Side-chain edits to a minibinder against a locust peptidyl-tRNA hydrolase-like protein

The surface the binder covered was made of loops, strands and short stretches of helix, with aromatic and aliphatic side chains lying among charged ones. It belonged to peptidyl-tRNA hydrolase-like isoform X1 from Schistocerca gregaria, possibly to one domain of it. All structures and binding effects described here were computed, and none was tested by experiment.

Target sequence: MNLLRGKVEGDKLFFAVGNHMFPKSRYSIGLQLIDHIARKAKSRWFLDKNSFAHVTMVGTSILARPITYIVKENYRSLDALIKNYKLKLDNITVLTYSSKMQLGSAKLVFGSSTHEHDALQPISECLQTEDYKCLEIGTMQPDYLFYDPDVLTSHDIQRAEIQQFFLANKFNEDEQFALEQFLLSKIEETLDSTNQEKGCSYTYHQVMKTVEKLRLKQSITN

Starting binder, 65 residues: MTDEELLEEFDRLQKEHKEALKKSNDYERPWEAGDDLRDEMEEVLRKMAKSSGEKYDDFIKNNLI

The two are predicted to dock like this:
């Protein structure tokens, strides 16, 4: 039986948040991660029109990428996937950007706060709960981490607007190099709850120092 | 290009991109079937952002996120 040809019998779902039009934008880091996982497994993707997503299988897990054109509508794909594949919430993990964490950090959490998260708030409203697993993936440079919703001045409002547009920007060349060379693999390891030593908990400074070392090494050998 | 021409161009590109995705199963990474169209759509969005700001603020914001 060819389990990859329109018949999916997996019991777990990894659902990536993002906008497939802008796969290298910061808010689409979940798309980069899930593509990384599928590429390593050499799994073949297919369009599931009824679920508004591209879907693949890795082992007994379903991997899904929404084709809704904005992250606010990603909930439509997740809802359809749950219904079409008869999935339990306990077996779902949402791979999502976080504007509250720096690039280099990722954490697997249950019951994430979805307040003002453009992708997660509609998901939680649709599911009528926040009680599901999220892999929260940091996307920010340290200068963009300041935000206190209890103390809003005109400066704080302007900074929040800048953070929103910053999420729409592509990762810069050094950040993208880090993602491709080592960081996506470390983020993937965070999904392995049995190995605490393999979690992704780097500071942005540590990520950039590693990039500098790797680029110098490549320059010397060329 | 006028504002109306930019909107028409974006709508045309989005329709073509949706059609390209329908034929994507021949690709190892099927979302790449529309990569050229995606790049053109991004350029149109950035032109809209430069030329009109307030008129398209919600449209631009919603299509960049």
């Amino acid at each position: 039986m060819n389990l990859l040809r329109g018949k999916v019998e997996g019991d777990k779902l990894f659902f990536a948040v993002g906008n497939h039009m802008f796969p290298k934008s910061r808010y689409s880091i979940g798309l980069q991660l899930i593509d990384h996982i599928a590429r390593k497994a050499k799994s073949r993707w297919f369009l599931d029109k009824n679920s508004f997503a591209h879907v693949t299988m890795v082992g007994t897990s379903i991997l899904a990428r929404p084709i809704t054109y904005i992250v606010k509508e990603n909930y439509r794909s997740l809802d359809a996937l749950i219904k079409n594949y008869k999935l339990k919430l306990d077996n779902i993990t949402v791979l999502t950007y976080s504007s509250k964490m720096q690039l280099g950090s990722a954490k697997l959490v249950f019951g994430s706060s979805t307040h003002e998260h453009d992708a997660l708030q509609p998901i939680s409203e649709c599911l009528q709960t926040e009680d599901y697993k999220c892999l929260e993936i940091g996307t920010m440079q340290p200068d963009y981490l300041f935000y206190d919703p209890d103390v809003l001045t005109s400066h704080d409002i302007q900074r929040a607007e800048i953070q929103q547009f910053f999420l729409a920007n592509k990762f810069n060349e050094d950040e993208q190099f880090a993602l491709e060379q080592f960081l996506l693999s470390k983020i993937e390891e965070t999904l392995d709850s049995t190995n605490q030593e393999k979690g992704c908990s780097y500071t942005y400074h540590q990520v950039m120092k590693t990039v500098e070392k790797l680029r110098l090494k490549q320059s010397i050998t060329n | 290009m006028t504002d109306e021409e930019l909107l028409e161009e974006f709508d045309r590109l989005q329709k073509e991109h949706k059609e390209a995705l329908k034929k994507s199963n021949d690709y190892e990474r099927p979302w790449e079937a529309g990569d050229d169209l995606r790049d053109e759509m991004e350029e149109v969005l950035r032109k809209m952002a430069k030329s009109s700001g307030e008129k398209y603020d919600d449209f631009i914001k919603n299509n960049l996120i």

Each step edited the incumbent, the best design so far. Residues below are the binder's unless identified as the target's.

The first step, W31→I, replaced a loop tryptophan whose contacts were unknown, since the starting design had no reliable pose. Predicted affinity moved downward. The variant also lacked a reliable pose, so contacts could not explain the decline.

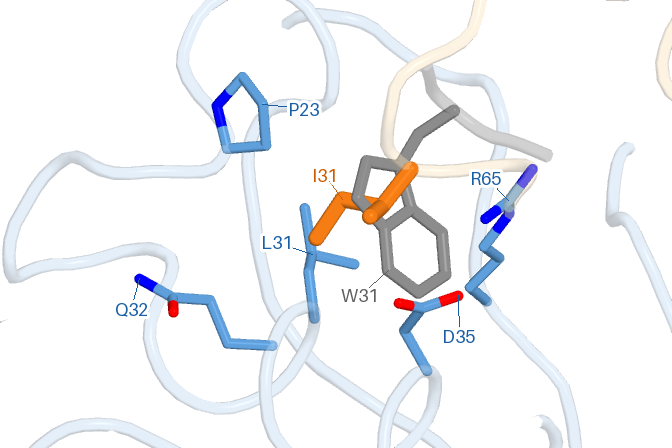
W31→I near target P23, D35 and R65, with the old binder overlaid on the new pose, the old side chain gray, the new orange and the target's residues blue. Dashes in these pictures mark polar contacts in a single prediction; some don't hold up in repeat predictions, and the text doesn't count them.

Q14→K + N25→D changed a first-helix residue and a loop residue, both without assignable contacts. Predicted affinity improved greatly, and this became the incumbent. K14 lay against target Y69, while D25 found no lasting partner. Lysine's long chain can rest on an aromatic ring, but neither edit was tested alone.

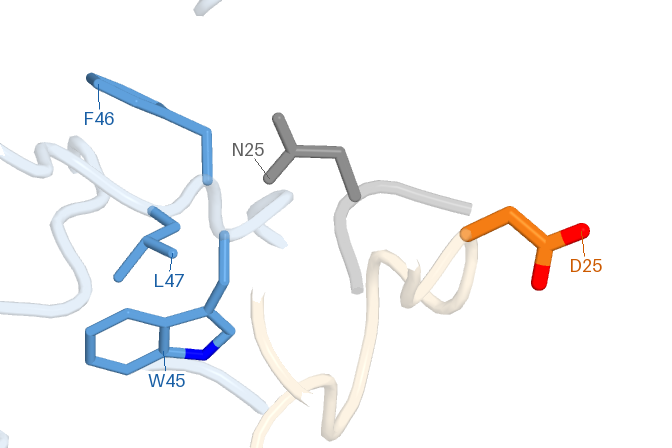
N25→D beside target W45, F46 and L47.

P30→N + I65→L altered a loop proline resting on target W45 and H54, and the terminal residue, which touched target F22 and hydrogen-bonded backbone to backbone with target V71. This binder was predicted to be severely impaired. It had no dependable pose, perhaps because the loop needed proline's rigidity, though the edits were not separated.

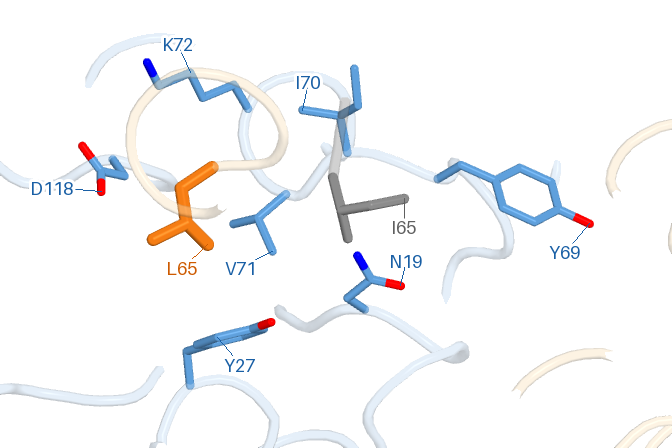
I65→L near target Y27, V71 and D118, with the variant overlaid on the earlier design's pose.

K18→M replaced a first-helix lysine lying against target Y69. Modeled affinity was higher, and the edit was kept. Methionine reached target I67 as well as Y69, suggesting that an uncharged, flexible chain suited this nonpolar patch.

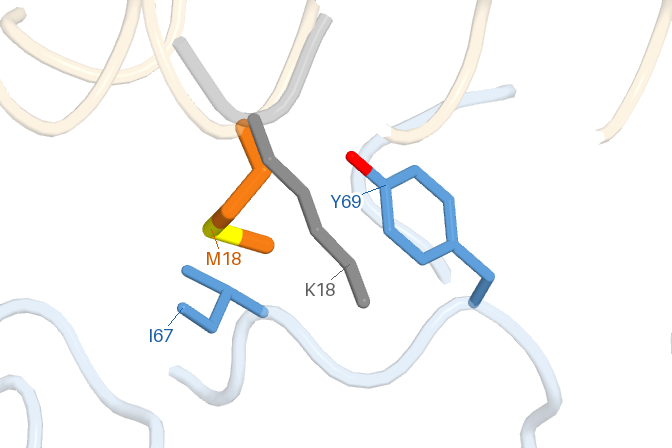
K18→M beside target I67 and Y69.

R29→Y removed a loop arginine that formed a salt bridge with target D35 while lying against the like-charged target R39. The modeled complex was likely much looser. Tyrosine packed against R39 and hydrogen-bonded to it, but apparently this could not replace the salt bridge.

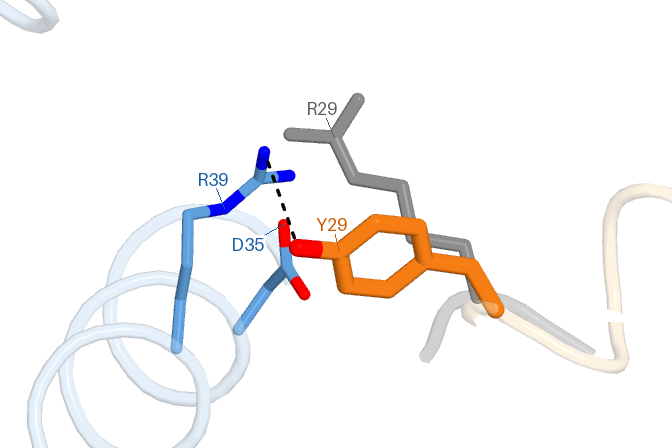
R29→Y beside target D35 and R39.

H17→I + K61→R changed a first-helix histidine that packed and hydrogen-bonded with target Y69, and a third-helix lysine touching target Q164. Per the model, the pair probably impaired recognition severely. R61 kept its partner, but I17 met target M21 instead. M18 and M41 also lost Y69, and K22 lost target K49. Histidine may have organized the packing around Y69, although its edit was not isolated.

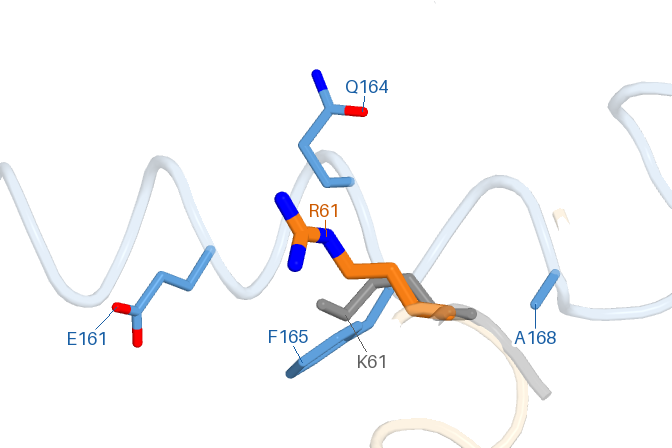
K61→R near target E161, Q164 and F165.

E28→L replaced a loop glutamate that only grazed target D35 and W45. Predicted affinity hardly moved, and the incumbent stayed. Leucine merely brushed W45, so it probably buried little surface.

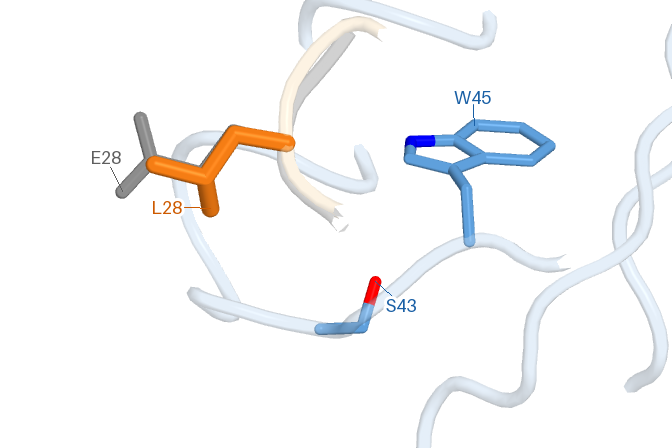
E28→L beside target S43 and W45.

R29→M + R38→L removed the arginine paired with target D35 and a second-helix arginine that lay on target M21 and hydrogen-bonded to its backbone. Predicted affinity was badly compromised. M29 scarcely reached target R39, and L38 kept the packing without the hydrogen bond. At target R44, a backbone hydrogen bond from D26 appeared as packing by Y27 vanished. Both arginines' polar contacts may have mattered.

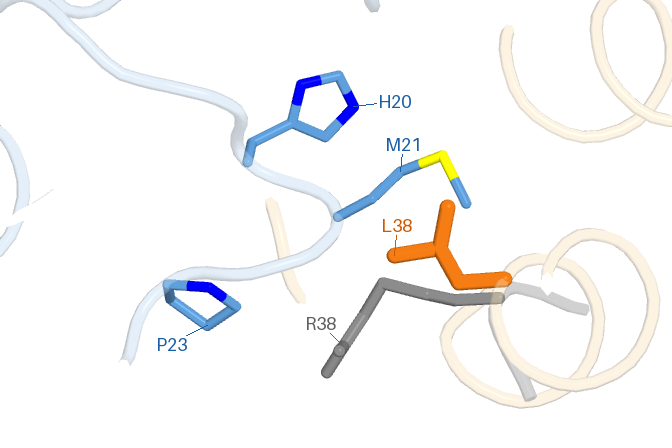
R38→L beside target H20, M21 and P23.

K22→V changed a first-helix lysine resting against target K49. Predicted binding was essentially unchanged, and the edit was not kept. Valine touched target L47 as well as K49, and R29 no longer sat close to target R39, but neither change brought a clear benefit.

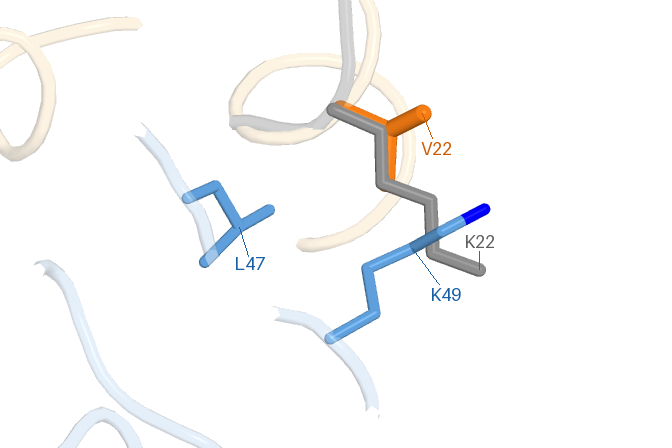
K22→V beside target L47 and K49.

P30→E + I65→Q replaced the proline on target W45 and H54 and the terminal isoleucine, which in this incumbent only skimmed target Y27, I70 and V71. Modeled affinity was far lower. The pose shifted, with E30 hydrogen-bonding to target H20, and Q65 to target Y27, D118 and the backbone of V71 and K72. Binder Y27 lost target R44 and W45, so the new bonds may have come at the cost of the loop's seating.

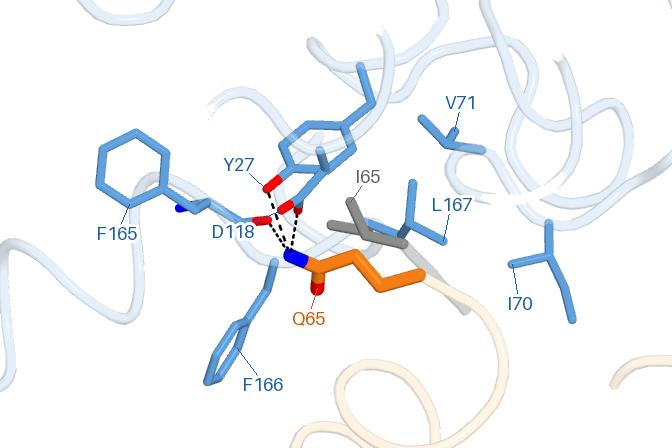
I65→Q near target Y27, V71 and D118.

I60→F enlarged a third-helix residue in marginal contact with target Y27. The modeled complex was likely no tighter or looser, and the incumbent stood. The pose shifted, M41 lost target Y69, and the ring only grazed target I162, apparently finding no pocket to fill.

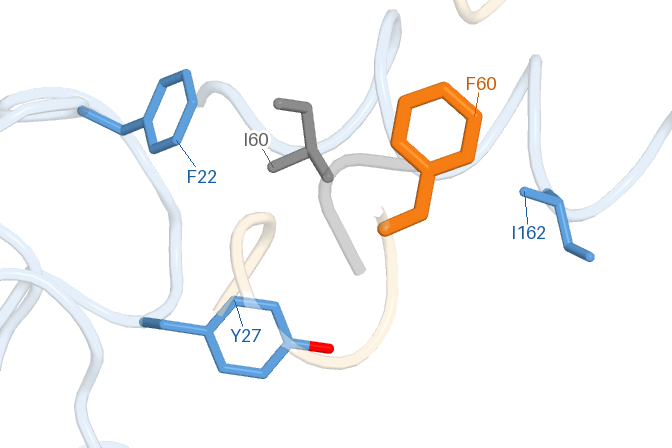
I60→F near target F22, Y27 and I162.

R38→N + K61→L changed the arginine bonded to the backbone of target M21 and the lysine on target Q164. Per the model, recognition probably suffered. L61 met target Q163 and L167, and M18 lost target Y69. Asparagine still touched M21 but, like leucine before it, made no hydrogen bond, perhaps for lack of reach.

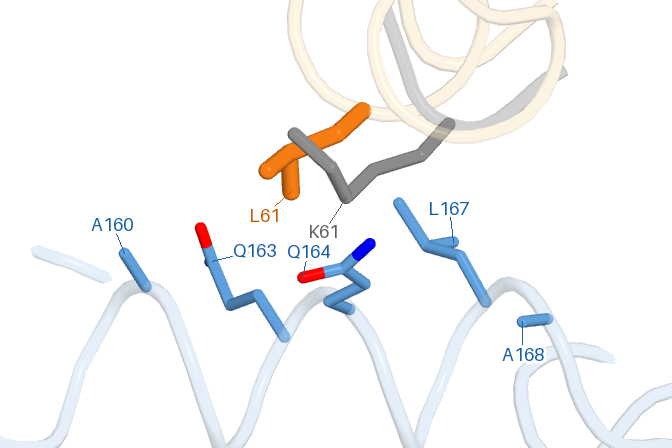
K61→L near target Q163, Q164 and L167.

L64→F + I65→L edited the last two residues, which both grazed target I70 and V71, with I65 also brushing target Y27. Predicted affinity moved upward, giving a new incumbent. F64 made a backbone hydrogen bond to target N19, and L65 packed against target Y27 and D118. The pair probably seated the terminus better. Leucine was thus acceptable at 65, casting further suspicion on P30→N in the earlier pairing.

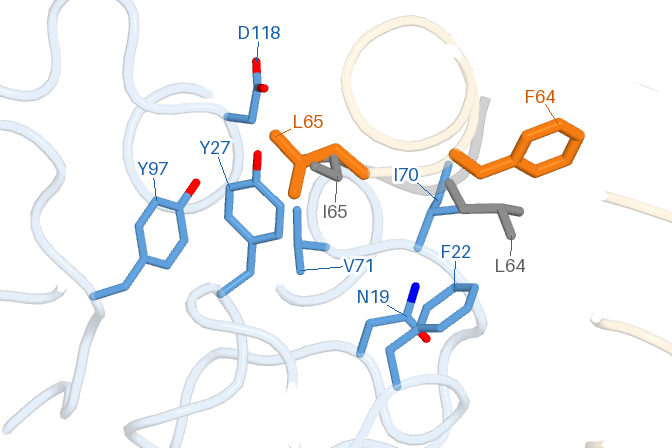
L64→F + I65→L near target N19, Y27 and D118.

L21→V + L65→F changed a first-helix leucine on target I67 and the terminal leucine on target Y27 and D118. Predicted affinity was about unaltered, and neither edit was kept. V21 only brushed target H54, while F65 spread over target N19, F22, S25, Y27 and V71. K61 and F64 gained contacts, whereas K22 and D57 lost some, so gains and losses may have canceled.

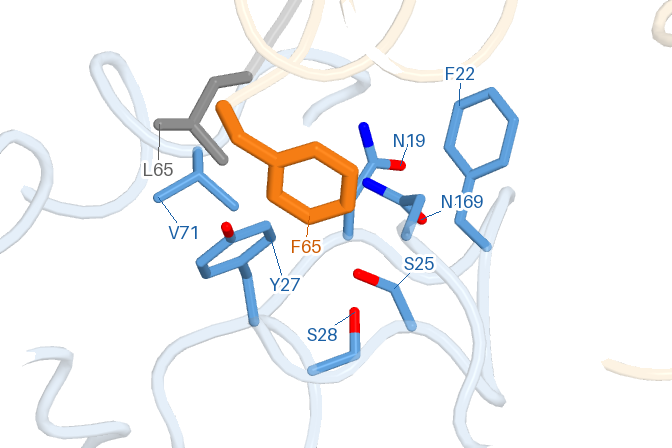
L65→F near target N19, F22, Y27 and V71.

K14→E + I60→T reversed a charge on target Y69 and made a residue now resting on target F22 more polar. Predicted binding was greatly impaired. Both residues kept their partners, K61 gained target Q164 and F165, and D57 lost its packing and backbone hydrogen bond with target N169. These contacts did not readily explain so large a fall.

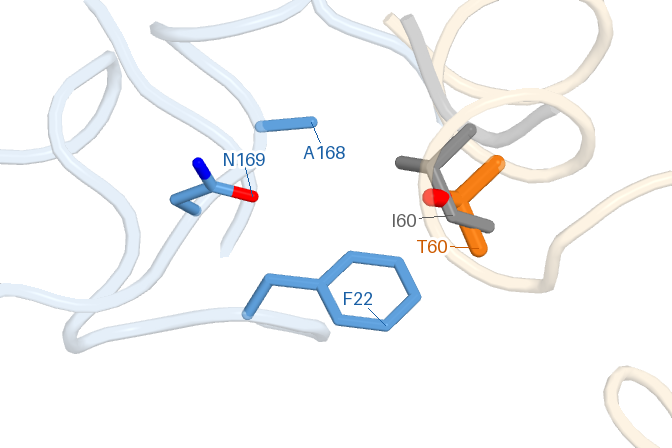
I60→T near target F22, A168 and N169.

F64→V + L65→I replaced the residues engaging target N19 and target Y27 and D118, respectively. Modeled affinity was lower. V64 made only glancing contacts and lost the hydrogen bond, while I65 lay on target Y27 and V71. Two beta-branched side chains may have positioned the terminal backbone less well.

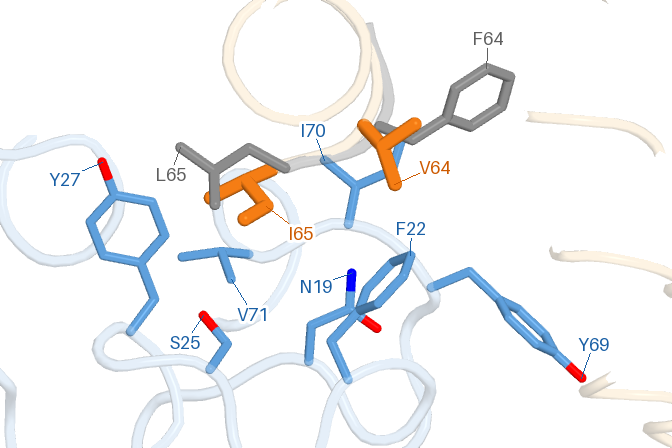
F64→V + L65→I near target N19, Y27 and V71.

E28→W + E42→K changed the glutamate grazing target W45 and a second-helix glutamate that lay on target F22 and formed a salt bridge with target K170. The modeled complex was likely looser. W28 packed against target K42, S43 and R44. Binder K42 bonded to the backbone of target M21, while R38 lost its own bond there and D57 lost its backbone bond to target N169. Losing the salt bridge was a plausible cause, though not an isolated one.

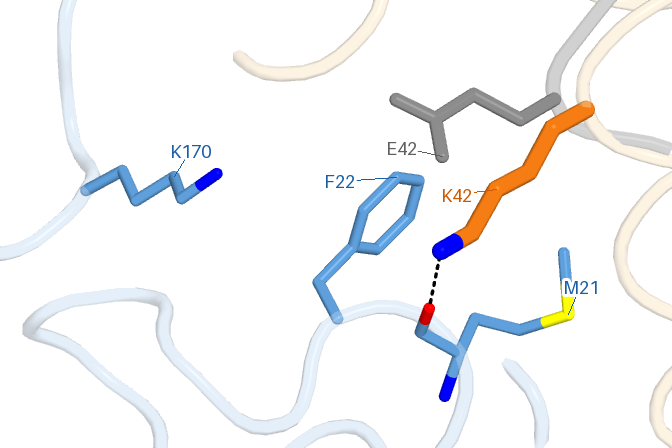
E42→K beside target M21, F22 and K170.

The best design carried Q14→K + K18→M + N25→D + L64→F + I65→L. It had a confidently modeled interface and was predicted to bind far better than the start.

Final binder: MTDEELLEEFDRLKKEHMEALKKSDDYERPWEAGDDLRDEMEEVLRKMAKSSGEKYDDFIKNNFL

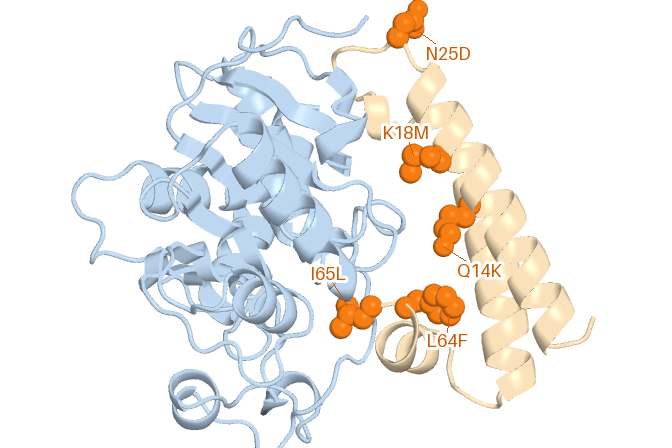
The whole final complex, with the target pale blue, the binder pale orange and side chains that differ from the start as orange spheres.

The predictions favored covering target I67 and Y69 with K14, H17, M18 and L21, where methionine at 18 was the only gain traced to a single edit. Target M21 and F22 took nonpolar packing from F10, M41, L45 and I60, flanked by R38 bonding to the target backbone and E42 pairing with target K170. In the loop, P30 and W31 lay on target W45 and H54, and arginine was preferred at 29, although its salt bridge was not evident in the final model. Toward the terminus, D57 bonded to target N169, and F64 with L65 was favored.

The predictions argued against replacing R29 or W31 and, less certainly because the edits were paired, against losing H17, P30, R38, E42 or the combination of K14 and I60. Nonpolar substitutions at 22, 28 and 60 brought no predicted gain, and new hydrogen bonds were no assurance of tighter modeled binding when established contacts were lost.